Designing a small binder against a NIPSNAP protein

The site on this NIPSNAP protein from Propionibacteriales posed a mixed chemical problem. Its strands and neighbouring loop presented aromatic and aliphatic side chains among charged ones, so a binder had to cover greasy surface without leaving buried polar groups unpartnered. The starting design was a 65-residue minibinder with two helices and two strands.

Target sequence: MFFRCDRYVVVDGKADAFTAFFTRHVLPVREKYGARLVGRWQTEDEVEVLVIWAYESRQAAEEADRLVEQDPATAEARAFLERYLEPICVEQAQLPLYSTVPLGQTALRGLAFR

Starting binder: MSRLQQVLNIAARVNEEMPSYPPEEQERIAARLAALLEEAFRNPSDDVTVRYPGGRTKTFRPIPR

Predicted structure:
Amino acid sequence: MFFRCDRYVVVDGKADAFTAFFTRHVLPVREKYGARLVGRWQTEDEVEVLVIWAYESRQAAEEADRLVEQDPATAEARAFLERYLEPICVEQAQLPLYSTVPLGQTALRGLAFR
Amino acid sequence: MSRLQQVLNIAARVNEEMPSYPPEEQERIAARLAALLEEAFRNPSDDVTVRYPGGRTKTFRPIPR
Repeated sequence: MFFRCDRYVVVDGKADAFTAFFTRHVLPVREKYGARLVGRWQTEDEVEVLVIWAYESRQAAEEADRLVEQDPATAEARAFLERYLEPICVEQAQLPLYSTVPLGQTALRGLAFR
Repeated sequence: MSRLQQVLNIAARVNEEMPSYPPEEQERIAARLAALLEEAFRNPSDDVTVRYPGGRTKTFRPIPR
């Protein structure tokens, strides 16, 4: 098994929009390619979200990332975000769980489409 | 302290030390850690506290599915 933690920093006031976008556009395409959602956690102020995924192996996770990026649903999700004109998430990072220590990554990449 | 938190604390320590090991040892260490995480994640209903560089911590609460 291989576990990965995604950390999101959500624009203040956008937590519901993030949850809706995640559950509608991120989760299904990840599960299609072998990701299993372990759980989601958020801070009390709702600005940070952790998502933990499970994969059969590190190689399966890397292959899943490649296939997700190529899936038409990913392009559709990206186009959906562009229509909002405002970001939902200001930071995103992916970590193997042997590296769950927080990072200094500071880049808006759109939600979860690596 | 919950089992989930105990295992995540181990993961944080391993992450600090991981660059100092040869790649082959890193793979073995990661596999052992993955087994601990698999056990801990069978019931992922506990809060998680994350320690950031500089010592600041944040507590995350589970989101219902």

Each effect reported here rests on a computed assessment of a predicted complex; neither structures nor outcomes were measured. Residues belong to the binder unless marked as the target's, and each variant was built on, and compared with, the best design so far.

The first variant combined N15F, V50Q and R51L. N15, in the first helix, had packed against target Y98 and S99 and made a backbone hydrogen bond to the former, while V50 and, faintly, R51 met target P102 from the first strand. Once these substitutions were made, the predicted grip was far looser. No reliable pose emerged; perhaps phenylalanine was too bulky beside the target loop.

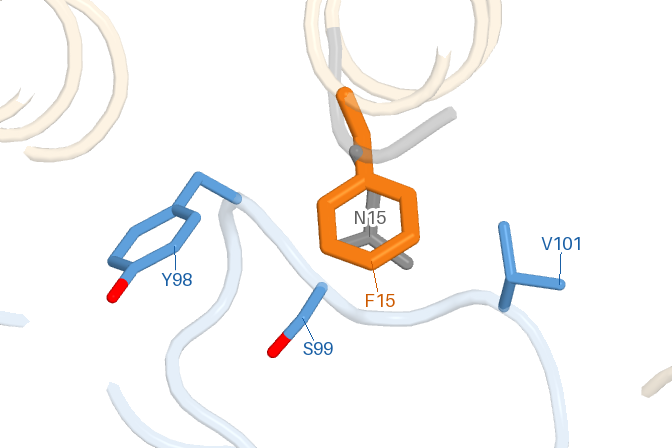
N15F overlaid on the earlier pose near target Y98, S99 and V101, with the old side chain gray, the new one orange and target residues blue. These views use one predicted model apiece and draw its polar contacts as dashes; the description keeps to bonds found in a majority of the models.

Next came Q6R, E38A and T59R. Q6 had no steady contact, E38 in the second helix lay against target F3, and T59 grazed target Q42, T43 and E44. Predicted affinity improved, and all three were kept. A38 still met target F3, and neither arginine gained contacts. Removing a carboxylate from beside an aromatic ring plausibly helped, although that change was not isolated.

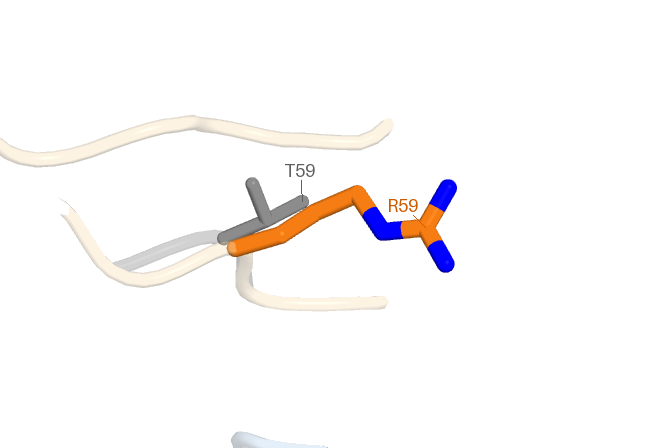
T59R, with no target residue close enough to be drawn.

A11V and P44T followed. A11 had brushed target L97 from the first helix, and P44, in a loop, rested on target W41. Modelled binding was improved, and both were carried forward. V11 now packed against target Y98 as A30 lost contact with it, while T44 stayed on target W41. Valine's extra carbons may have covered the tyrosine better.

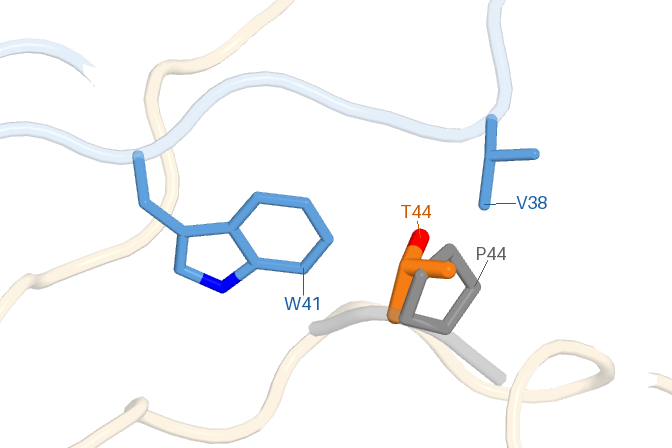
P44T beside target V38 and W41.

Y52F, F60S and P62F altered both strands. Y52 had hydrogen-bonded to target E48, P62 touched target W41, and F60 lay across target W41, Q42, T43, E48, V49 and L50. All told, the variant was predicted to bind far more weakly. It had no trustworthy pose, probably reflecting the loss of a hydroxyl and a broadly packed ring together.

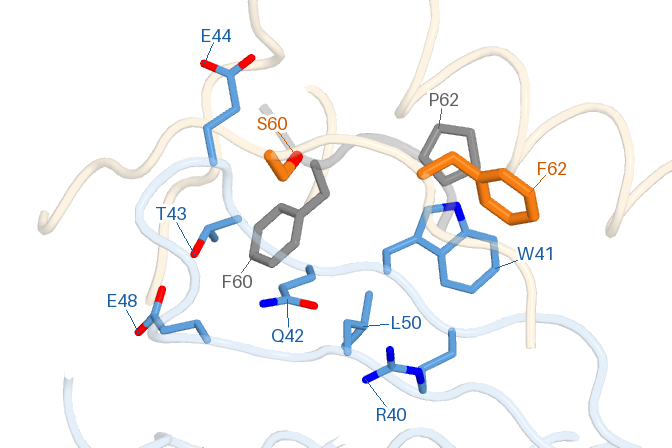
F60S and P62F with target R40 through E44, E48 and L50.

F60M, R61Q and I63F changed that ring and the stretch following it. R61 and I63 had paired their backbones with target Q42 and R40, respectively, and I63 also packed on target R40 through Q42. With these substitutions, the complex was expected to form far less readily. Its arrangement was uncertain. Backbone bonds can survive substitution, so disturbed side-chain packing seemed the likelier cause.

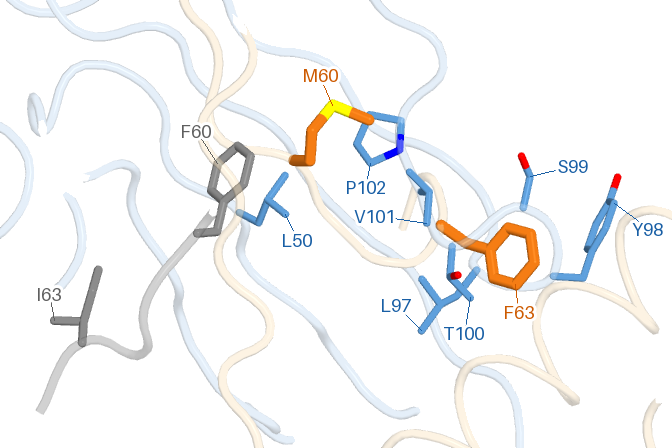
F60M and I63F overlaid on the earlier pose, with target L50 and L97 through P102.

N15L, A38E and T44E replaced residues lying against target Y98 and S99, target F3, and target W41, respectively. The computed hold on the target became much looser, and no dependable pose was found. Two carboxylates placed at aromatic contacts could have been costly, though the starting design had accommodated E38.

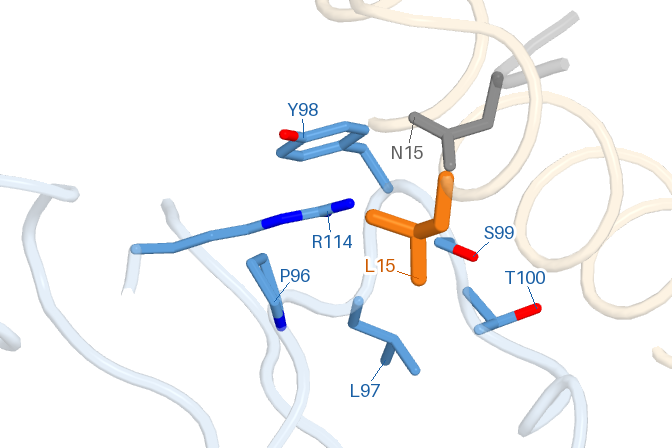
N15L overlaid on the earlier pose, near target P96 through T100 and R114.

In L8A, R51Q and Y52V, only the tyrosine had held a steady contact, its hydrogen bond to target E48. Predicted affinity fell sharply, and the binder could not be placed reliably. Valine cannot supply that bond, though trimming L8 might also have loosened the binder's fold.

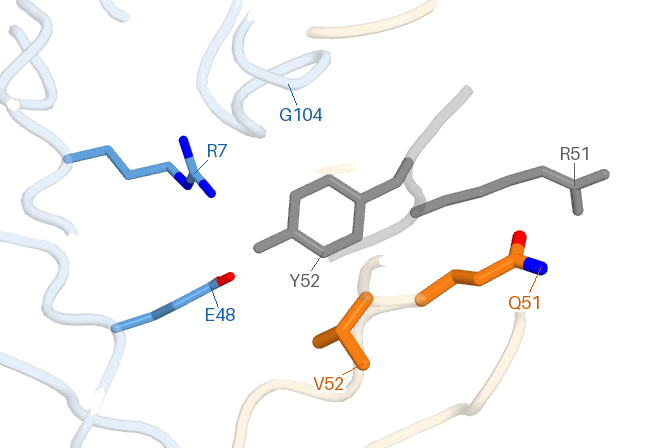
Y52V and R51Q overlaid on the earlier pose, with target R7, E48 and G104.

L4F and T49M enlarged a first-helix residue that skimmed target W41 and a first-strand residue with no regular partner. Modelled binding was severely impaired, with no convincing pose. The earlier contacts did not explain this.

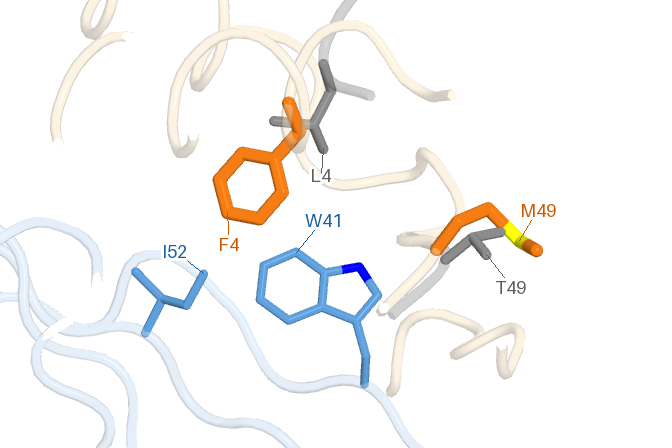
L4F and T49M with target W41 and I52.

K58R, F60L and R61A all lay in the second strand. K58 had packed on target T43 and formed a salt bridge with target E48, alongside the F60 packing and R61 backbone bond. Overall, predicted binding was much weaker. The binder took a different pose in which none of the three positions kept steady contact, suggesting that retaining charge and hydrophobicity at 58 and 60 was not enough.

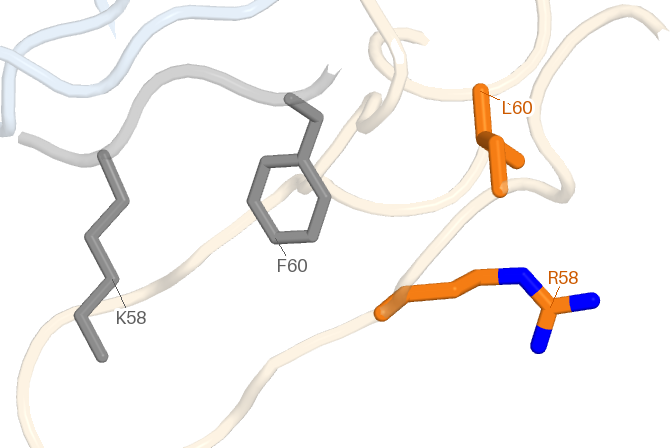
F60L and K58R, with the old binder laid onto the new pose and no target residue near enough to draw.

N15F was then combined with A34V and P64H. N15 had sat against target Y98 and S99, A34 just reached target M1 and F3, and P64 grazed target R40. The modelled complex formed far less readily. In a shifted pose, F15 lay against target C5 through R7, L50 and A93 through L95, and V34 met target L97, but V11 left target Y98 and A38 left target F3. The new packing apparently did not repay what was displaced.

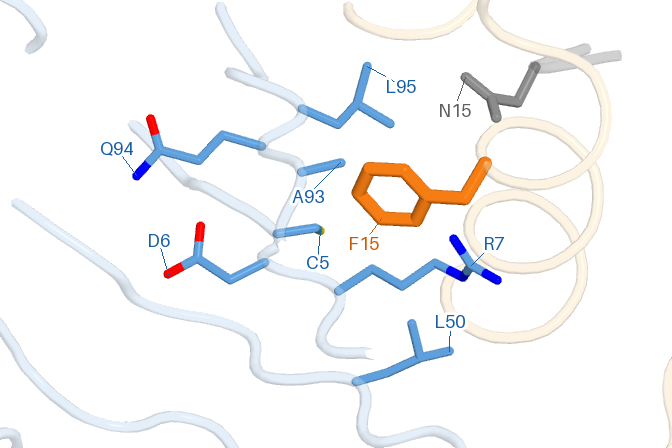
N15F, with the old binder laid onto the new pose, among target C5 through R7, L50 and A93 through L95.

A38P and V48I changed residues touching target F3 and W41, respectively. Once they were made, the binder was expected to grip far more loosely. The pose differed, with I48 still on target W41 but P38 out of contact. Proline lacks the amide hydrogen for helical bonding and may have distorted the second helix.

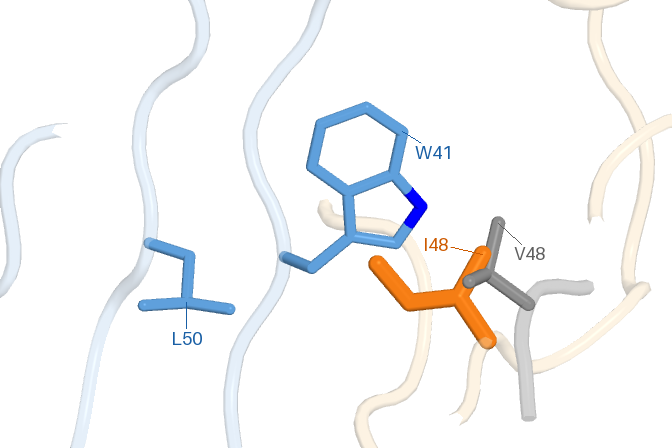
V48I beside target W41 and L50.

V11A, P19A and A38D involved the contacts with target Y98 at 11 and target F3 at 38; P19 had no steady partner. Predicted affinity dropped steeply, and no pose was credible. Alanine at 11 had been accommodated earlier, which made aspartate, a poor helix former carrying charge beside a ring, a reasonable suspect.

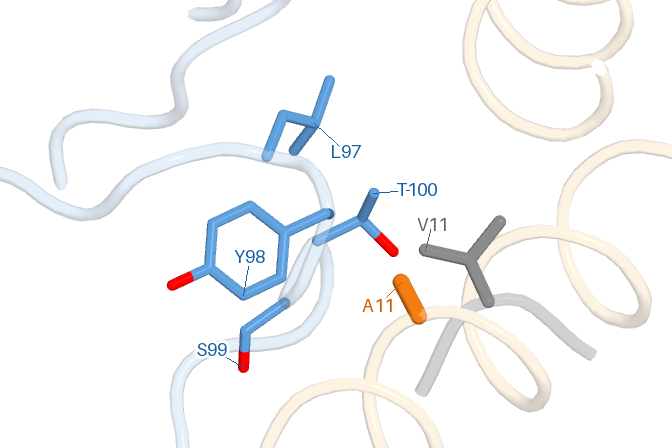
V11A overlaid on the earlier pose, near target L97 through T100.

V48M, R59Y and I63E came next. V48 had rested on target W41, R59 skirted target Q42 through E44, and I63 lay along target R40 through Q42. Computed binding was badly impaired, leaving the pose unresolved. Glutamate might have paired with target R40, but probably could not replace isoleucine's nonpolar packing.

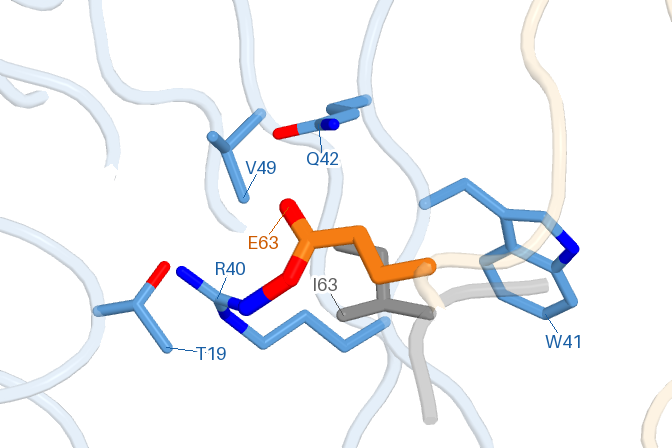
I63E with target T19, R40 through Q42 and V49.

L37Q, K58A and F60L changed a helical contact with target F3 and L97, the salt bridge to target E48, and the ring on the target strands. Taken together, they were predicted to bind much more weakly. The pose slid: Q37 scarcely reached target F3, A58 had no steady contact, and L60 missed target E48 and V49. New contacts from L4 and N9 seemingly could not offset these losses.

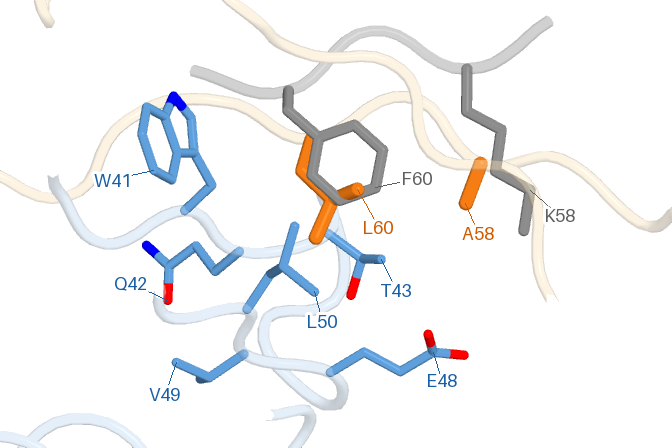
F60L and K58A with target W41 through T43 and E48 through L50.

Y52T and F60M replaced the hydrogen-bond partner of target E48 and the ring spanning target W41 and L50. Complex formation was predicted to be far less favorable, and no pose could be trusted. Threonine's hydroxyl probably fell short of the glutamate, and methionine lacks a flat face.

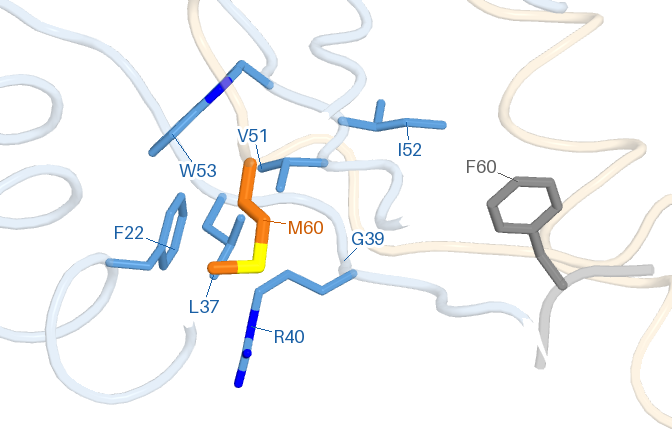
F60M overlaid on the earlier pose, with target F22, L37, G39, R40 and V51 through W53.

V11I, V50Y and F60Y enlarged the residue on target Y98, one brushing target L50, and the broadly packed ring. The predicted grip loosened greatly. Y50 hydrogen-bonded to the target P96 backbone and Y60 to target E48, but the pose shifted, I11 moved to target F3, and L37, A38 and F41 lost packing on target L97, F3 and I52, respectively. The added bulk may have pushed the helices out of register.

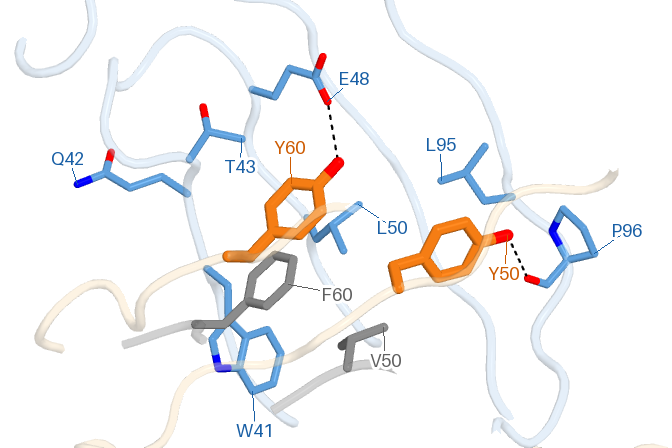
F60Y and V50Y with target W41 through T43, E48, L50, L95 and P96.

R3Y, I10E and R65Q changed two first-helix residues and the C terminus, none in steady contact with the target. Predicted affinity rose, and all three were kept. The pose shifted, yet Y3 and E10 stayed clear of the target and Q65 merely grazed target L37 and G39. Any benefit was presumably indirect, since their own contacts did not account for it.

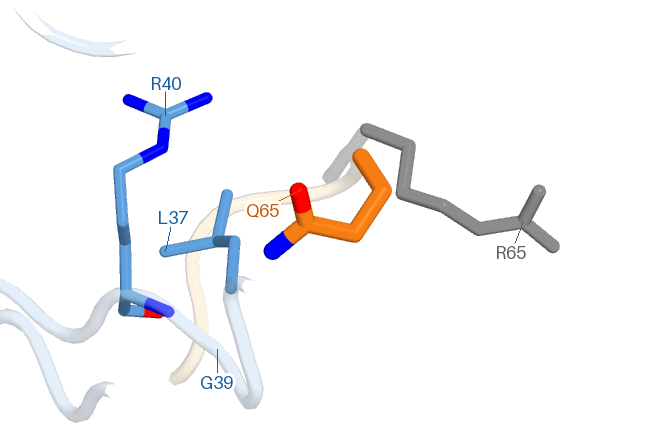
R65Q near target L37, G39 and R40.

That variant was the best overall, predicted to bind far more strongly than the start through a confidently modelled interface. It carried R3Y, Q6R, I10E, A11V, E38A, P44T, T59R and R65Q.

Final binder: MSYLQRVLNEVARVNEEMPSYPPEEQERIAARLAALLAEAFRNTSDDVTVRYPGGRTKRFRPIPQ

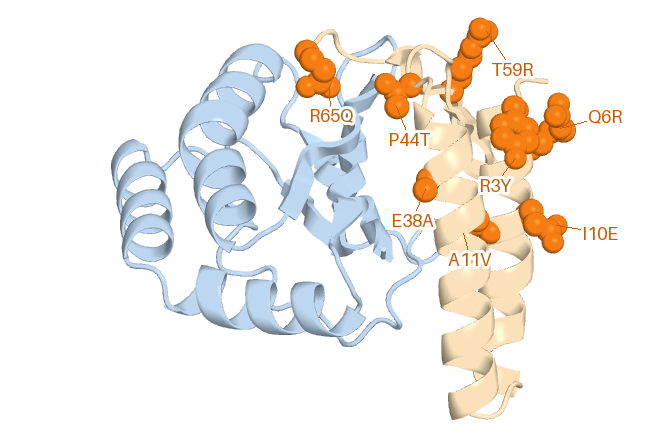
The final complex, with the target pale blue, the binder pale orange and side chains differing from the start as orange spheres.

The predictions favored a binder that covered three target aromatics. Target Y98 took nonpolar packing from L8, V11, A12 and V50, plus a backbone hydrogen bond from T49, while the small, polar N15 bonded to the backbone of target P96, L97 and S99. Target F3 met A34, L37, A38 and F41, a nonpolar helical face. Target W41 was surrounded by T44, V48, F60, P62 and I63, with a backbone hydrogen bond from D46.

Along the strands, the predictions favored phenylalanine at 60, backbone pairing from 61 and 63, lysine at 58 for the salt bridge to target E48, and tyrosine at 52 to hydrogen-bond with target R7 and E48. They argued against replacing F60 or Y52, large hydrophobes at 15, proline or acids at 38, and polar side chains at 37 or 63. Because every substitution came with others, these preferences remain inferences from combinations.